User: How can a nanobody grip a site where greasy side chains lie among charged ones and exposed backbone groups? The target is the thiamine biosynthesis protein ThiS from Nitrospirota.

Target sequence: MDIIITINGKSQNIKEGNTLMSLLKFLDINPGRVAVEYNREIIDKGQYDSVRLKENDNLEIITFVGGGNV

Starting nanobody: AVQLQASGGGFVQPGGSLRLSCAASGFTLSDYHTGWFRQAPGKEREFVSYIFRSGRNRYYEDSVKGRFTISRDNSKNTVYLQMNSLRAEDTATYYCAAEQLRLSGKGQYLDEYWGQGTQVTVSS

In silico complex, binder last:
């Protein structure tokens, strides 16, 4: 079953049950090379596997930071 | 025409301050994550700071944390870098950039724009 979320300002149709980590891996995005804002909050890399994506969630992904901290 | 125009560089003594500006034309800056990079002669370009597209969250490289502040004014389509307590090691050409990671099916690609650099020289 699919849900609709927003990634970097565009709606995406993804399978229900994804975590942020599983989504990043599915998209071939290196989780060590990005920073993520989940529903307006910075998410530490250690939380990526704990964040379960839901209908209407909002993700913003930055790649040029090289995995730095906030 | 699409461009980023960086300005505000100059010569300053250690401990001084400068404010860099980066004005976008031809596209809406608030649709992009934006940031500042710098490159000293003979060195690789390094990340300095970014602000998320939302404008809510910001990040700073450790060596500038507490001294530099990134901000954005959407009404002026401009991102800023306020640089305080400048040191000789901050001497570099500073570049602004706008990035959006575009998704295409199961893949991704980087949509990005880069400004021309503005020189910052910190010397006694």
């Amino acid at each position: 079953m699919d849900i609709i979320i927003t990634i970097n300002g565009k709606s995406q149709n993804i399978k229900e049950g994804n975590t942020l980590m599983s989504l990043l891996k599915f998209l071939d995005i290196n989780p060590g090379r990005v920073a993520v804002e989940y529903n307006r909050e910075i998410i530490d890399k250690g939380q990526y596997d704990s964040v379960r994506l839901k209908e209407n969630d909002n993700l913003e992904i930055i790649t040029f930071v090289g995995g730095g901290n906030v | 025409a699409v461009q980023l125009q960086a300005s505000g560089g100059g010569f300053v003594q250690p401990g001084g301050s400068l404010r860099l500006s980066c004005a976008a034309s031809g596209f809406t800056l608030s649709d992009y994550h934006t940031g500042w990079f710098r490159q000293a002669p003979g060195k690789e370009r390094e990340f300095v700071s970014y602000i998320f597209r939302s404008g809510r969250n910001r990040y700073y490289e450790d060596s500038v944390k507490g001294r530099f502040t990134i901000s954005r004014d959407n009404s002026k389509n401009t991102v800023y870098l306020q640089m305080n307590s400048l040191r000789a090691e901050d001497t570099a050409t500073y570049y602004c950039a706008a990035e959006q990671l575009r998704l295409s099916g199961k893949g991704q690609y980087l949509d990005e724009y880069w400004g021309q650099g503005t020189q910052v020289t910190v010397s006694s």

Model: It has to cover nonpolar residues, such as the target's Ile42, Ile62 and Phe64, while leaving polar neighbours like Asn8, Glu37 and Glu60 with partners or access to water. All structures and outcomes here are computed predictions, with no experimental measurement behind them. Numbering runs sequentially along each chain, without an antibody scheme.

User: What does mutating the binder's leucine 101 to tryptophan do?

Model: Predicted binding is essentially unchanged. In CDR3, Leu101 rests against the target's Ile29, Ile61 and Thr63. Tryptophan also reaches target Ile7 and Leu27, but binder Leu103 leaves Ile7 and binder Arg56 loses its polar contacts, so gains and losses may cancel. Leucine stays.

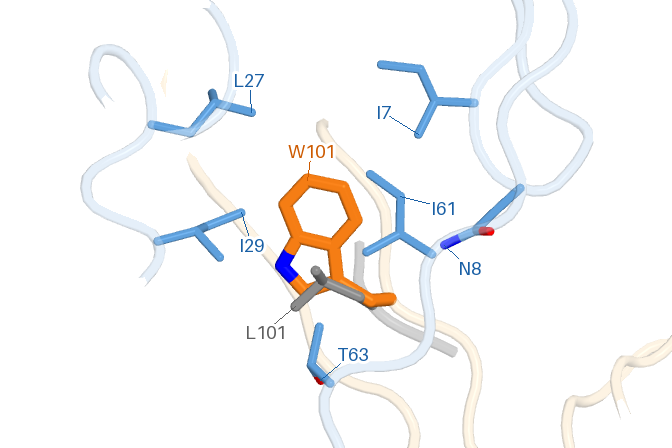
Leucine 101 to tryptophan, with the old side chain gray, the new one orange, and target residues including Ile7, Leu27 and Ile29 blue. Each close-up shows one of several predicted models, with close polar atoms joined by dashes; some don't hold up in repeat predictions, and the text doesn't count them.

User: And tyrosine 59 to phenylalanine?

Model: Computed binding holds about level. This CDR2 tyrosine lies along the target's tail, Gly68 to Val70, and hydrogen bonds to the Asn69 backbone. Phenylalanine makes no lasting contact, suggesting that the tail contributes little. The mutation is not kept.

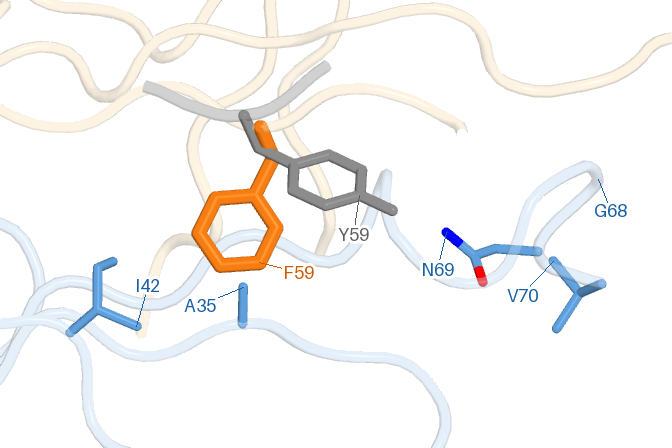
Tyrosine 59 to phenylalanine, with target Gly68, Asn69 and Val70.

User: What about lysine 106 to arginine?

Model: Predicted binding hardly moves, and lysine remains. Neither side chain at this CDR3 position steadily engages the target, and both are positive, which probably explains the indifference.

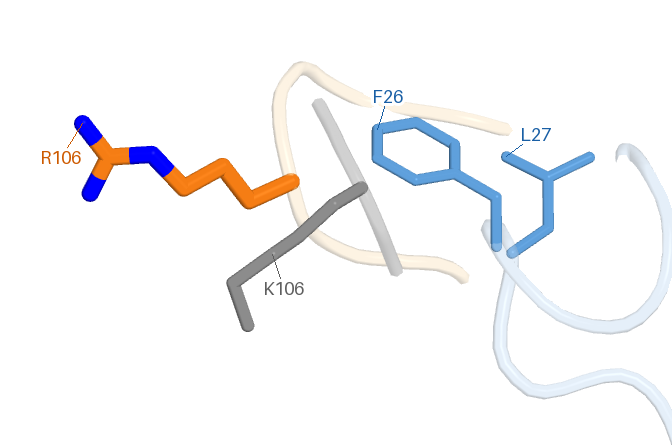
Lysine 106 to arginine, with target Phe26 and Leu27.

User: How does tyrosine 50 to asparagine fare?

Model: This variant leaves computed binding about the same. The CDR2 ring covers the target's Ile62, Phe64 and Val65, whereas asparagine only grazes the first two. The contacts do not explain why that loss is tolerated. Tyrosine is retained.

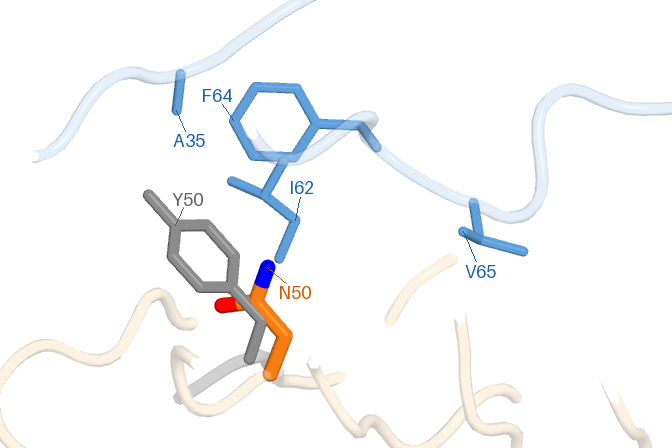
Tyrosine 50 to asparagine, with target Ile62, Phe64 and Val65.

User: What happens with phenylalanine 52 to lysine?

Model: Predicted binding is reduced, so phenylalanine stays. From CDR2, it spans the target's Ala35, Val36, Glu37, Ile42, Glu60 and Ile62. A flexible, charged chain is plausibly a poor substitute for that broad ring, but the variant cannot be placed reliably, so its contacts are unknown.

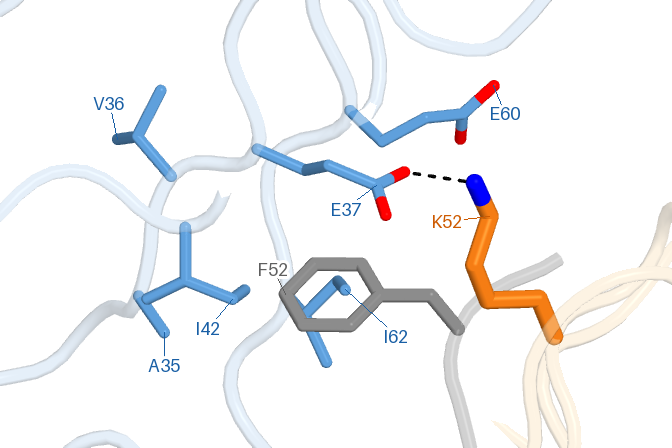
Phenylalanine 52 to lysine, with target Glu37, Ile42, Glu60 and Ile62.

User: And glutamine 108 to proline?

Model: There is little change in computed binding. This CDR3 position trades a hydrogen bond to the target's Asp28 backbone for nonpolar contact with neighbouring Leu27, apparently an even exchange. The starting sequence remains the working design.

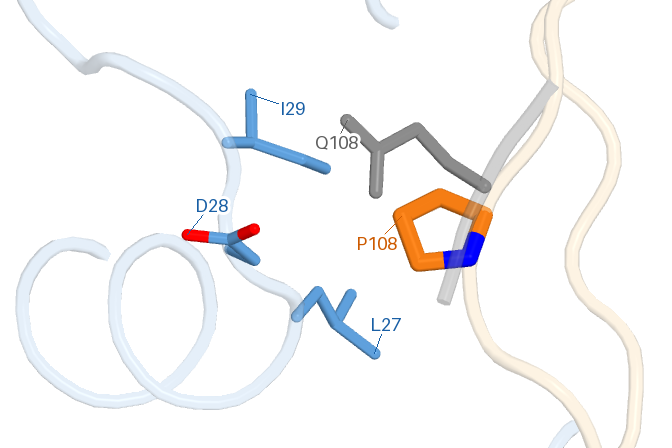
Glutamine 108 to proline, with target Leu27, Asp28 and Ile29.

User: What about phenylalanine 52 to tyrosine together with leucine 101 to isoleucine?

Model: Computed binding goes down, and neither is kept. No trustworthy arrangement of the complex emerges. The added hydroxyl might be awkward to bury near target Ile42 and Ile62, or isoleucine's branching might fit poorly by target Ile29, but the effects cannot be separated.

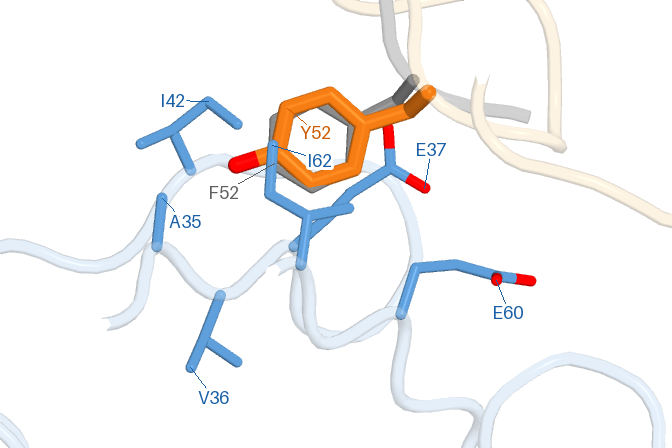
Phenylalanine 52 to tyrosine, with target Ala35, Glu37, Ile42 and Ile62.

User: What does glutamine 100 to asparagine do?

Model: Predicted binding is greatly improved. In CDR3, glutamine hydrogen bonds to both the side chain and backbone of target Asn8, while asparagine keeps only the backbone bond. Binder Leu103 gains a backbone hydrogen bond to target Gln12, and binder Gln108 releases target Asp28. The shorter side chain may let the loop settle better, though the contacts hardly explain so large a gain. Asn100 enters the working design.

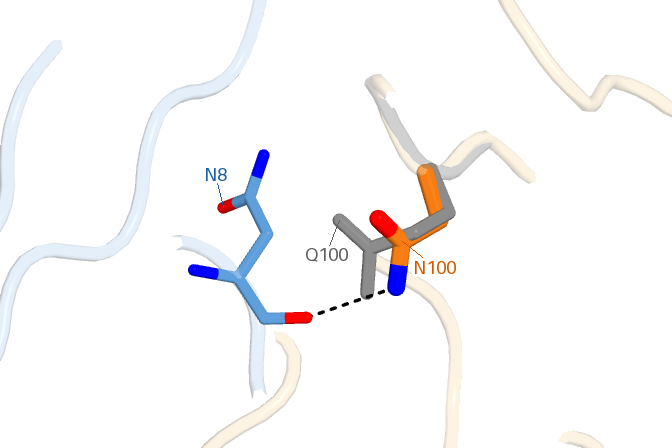
Glutamine 100 to asparagine, with target Asn8.

User: And glycine 35 to asparagine with arginine 53 to leucine?

Model: Computed binding goes down sharply, and both are dropped. In CDR2, leucine still touches target Glu60 but cannot replace arginine's salt bridge to it. In CDR1, Asn35 only brushes target Ile62, and nearby binder His33 loses its hydrogen bonds to target Asn8 and Ile61. New hydrogen bonds to Glu60 apparently fail to compensate. Either mutation could be responsible.

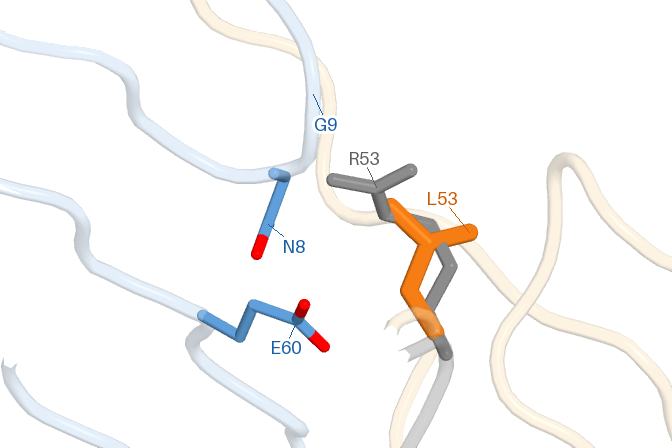
Arginine 53 to leucine, with target Asn8, Gly9 and Glu60.

User: How about histidine 33 to valine with glycine 35 to tyrosine?

Model: Predicted binding is greatly reduced by this CDR1 pair, which is set aside. Valine still meets the target's Glu60 and Ile62 but cannot make histidine's hydrogen bonds to Asn8 and the Ile61 backbone. Tyrosine adds packing and a hydrogen bond at target Phe64. Lost polar pairing, new bulk in place of glycine, or both may be the cost.

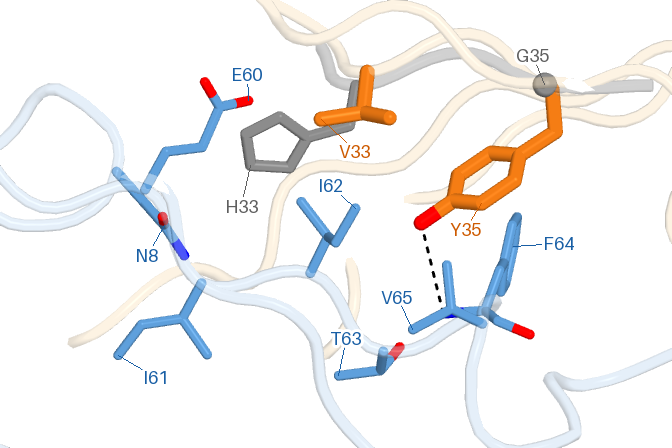
Histidine 33 to valine and glycine 35 to tyrosine, with target Asn8, Glu60, Ile61, Ile62 and Phe64.

User: What happens with glutamine 108 to leucine?

Model: Computed binding goes down. Glutamine now only skims the target's Leu27 and Ile29, and leucine sits more firmly against both. That looks chemically sensible, so the contacts leave the decline unexplained. Glutamine stays.

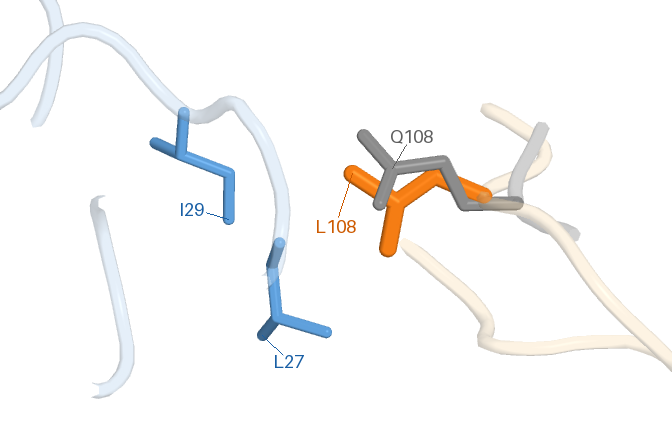
Glutamine 108 to leucine, with target Leu27 and Ile29.

User: And arginine 56 to tyrosine with asparagine 100 to leucine?

Model: Predicted binding is improved. In CDR2, Arg56 holds a positive charge close to the target's Arg40. Tyrosine keeps the packing and hydrogen bonds to Arg40, plausibly relieving repulsion. At binder position 100, leucine leans on target Asn8 in place of a hydrogen bond. Neither mutation can take the credit alone, and both join the working design.

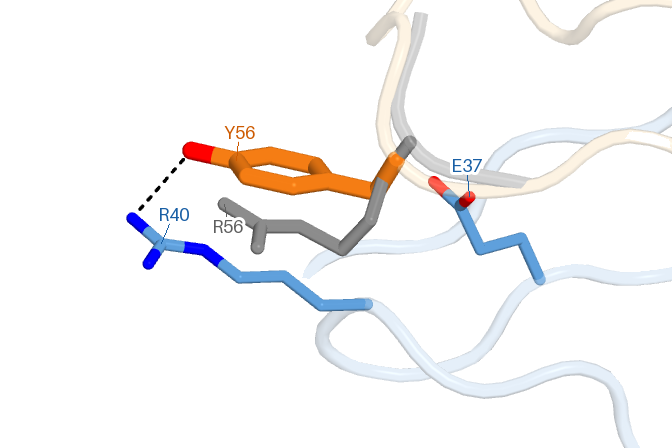
Arginine 56 to tyrosine, with target Glu37 and Arg40.

User: What about asparagine 57 to proline with arginine 58 to serine?

Model: Computed binding goes down steeply, so this CDR2 pair is discarded. Asn57 hydrogen bonds to the target's Glu37 and the backbone of its Arg40. Proline loses these bonds, scarcely reaches target Ile42 and may distort the loop. Binder position 58 makes only glancing contact either way, so proline is the likelier cause, though it is not isolated.

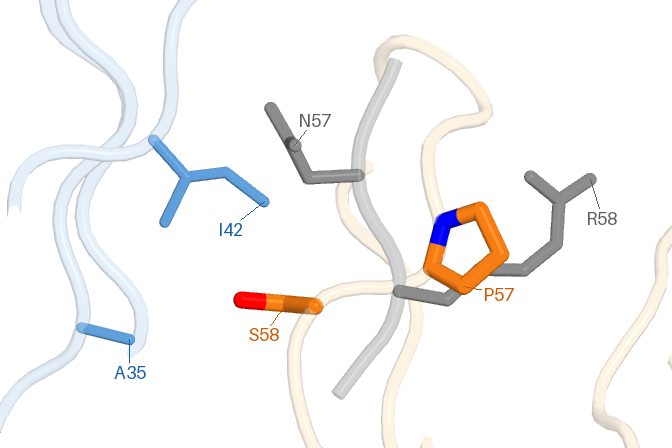
Asparagine 57 to proline and arginine 58 to serine, with the old binder overlaid on the new pose beside target Ala35 and Ile42.

User: How does tyrosine 59 to leucine fare?

Model: Computed binding goes up. In the current working design, Tyr59 has no persistent target contact, whereas leucine settles against target Phe64. The binder's Glu99 and Leu110 also gain contact with target Val65, suggesting a snugger fit around this nonpolar loop. Leu59 is carried forward.

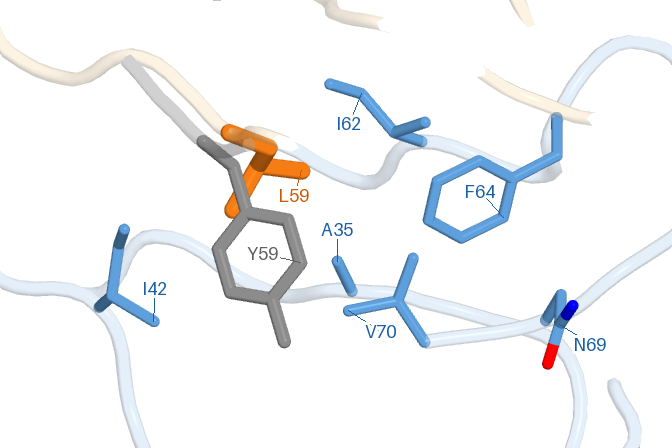
Tyrosine 59 to leucine, with target Ile42, Ile62 and Phe64.

User: And glutamate 99 to phenylalanine with leucine 103 to valine?

Model: Predicted binding is reduced, and neither CDR3 mutation is kept. Glu99 hydrogen bonds to the target backbone from Thr63 to Val65 and to the Thr63 side chain. Phenylalanine offers only packing, which may leave those groups unpaired. Valine exchanges leucine's contact with target Ile7 for Leu27, and its backbone bond shifts from target Lys10 to Gln12. Either change could contribute.

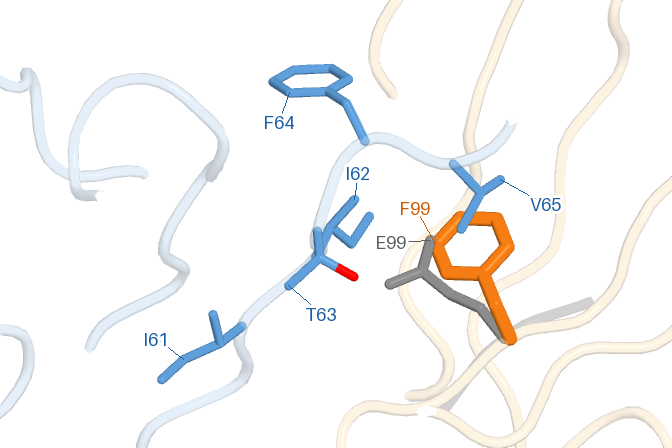
Glutamate 99 to phenylalanine, with target Ile62, Thr63, Phe64 and Val65.

User: What about phenylalanine 52 to arginine with leucine 59 to aspartate?

Model: This variant's computed binding goes far down, and it is dropped. Arginine forms a salt bridge with the target's Glu37 but gives up its Ala35, Val36 and Glu60, while aspartate loses target Phe64. Placing charges against nonpolar surface probably costs more than the salt bridge returns.

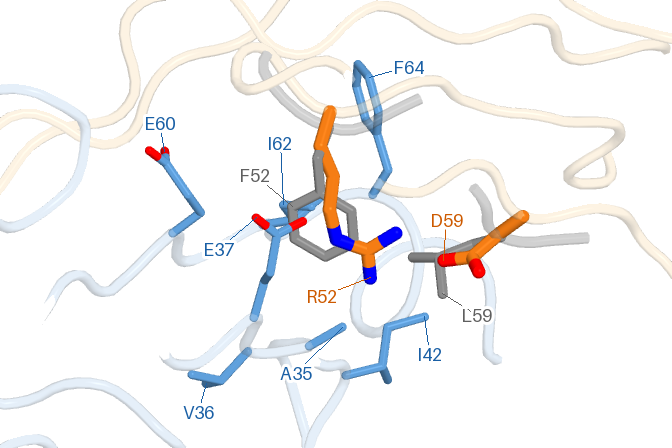
Phenylalanine 52 to arginine and leucine 59 to aspartate, with target Glu37, Ile42, Ile62 and Phe64.

User: And asparagine 57 to tryptophan?

Model: Predicted binding is reduced. Tryptophan keeps the bond to the target's Arg40 backbone and lies against its Glu37, Glu41 and Ile42, but the hydrogen bond to Glu37 disappears. A small polar partner seems to suit that carboxylate better, and asparagine stays.

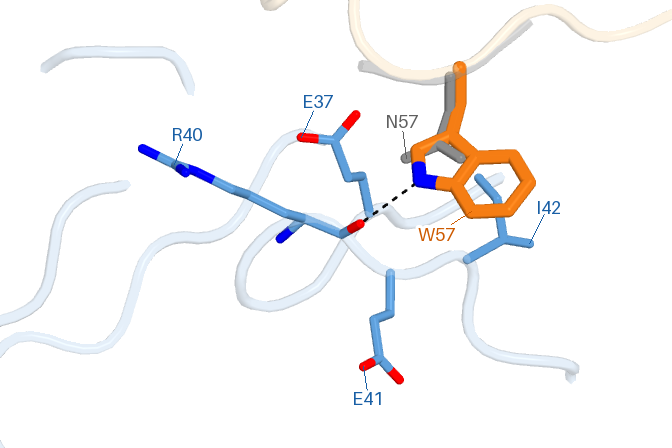
Asparagine 57 to tryptophan, with target Glu37, Arg40, Glu41 and Ile42.

User: Which design ranks highest overall?

Model: It is the working design that differs from the start by arginine 56 to tyrosine, tyrosine 59 to leucine and glutamine 100 to leucine. Its predicted binding is greatly improved over the start, and its interface is modelled with confidence.

Final sequence: AVQLQASGGGFVQPGGSLRLSCAASGFTLSDYHTGWFRQAPGKEREFVSYIFRSGYNRLYEDSVKGRFTISRDNSKNTVYLQMNSLRAEDTATYYCAAELLRLSGKGQYLDEYWGQGTQVTVSS

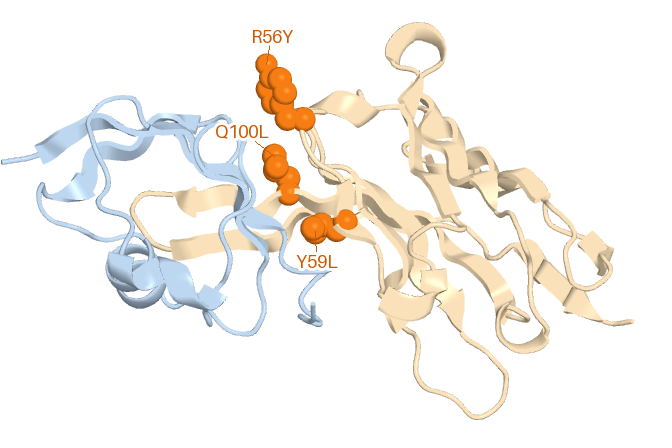
The whole final complex, with the target pale blue, the binder pale orange and side chains that differ from the start as orange spheres.

User: So what does this target want from a binder?

Model: The predictions favor a nonpolar centre bordered by well-placed polar groups. Binder Phe52 covers the patch around target Ile42 and Ile62. The binder's Leu59 and framework Phe37 and Phe47 gather around target Phe64, while its Leu101 and Leu103 reach target Ile29 and Ile7.

At the border, they favor small hydrogen bonding residues, binder Ser54 and Asn57, at target Glu37, and a positive Arg53 facing target Glu60. Binder His33 and Glu99 pair with exposed target backbone. Neutral Tyr56 appears to suit target Arg40, and binder position 100 does well with asparagine or leucine beside target Asn8. Several of these preferences rest on paired mutations or on contacts alone, so they are tentative.

The predictions argue against charge in the nonpolar centre and against trading the hydrogen bonding side chains at binder positions 33, 57 and 99 for greasy ones. Extra packing alone is no guarantee, since neither tryptophan at binder position 101 nor leucine at 108 improves computed binding.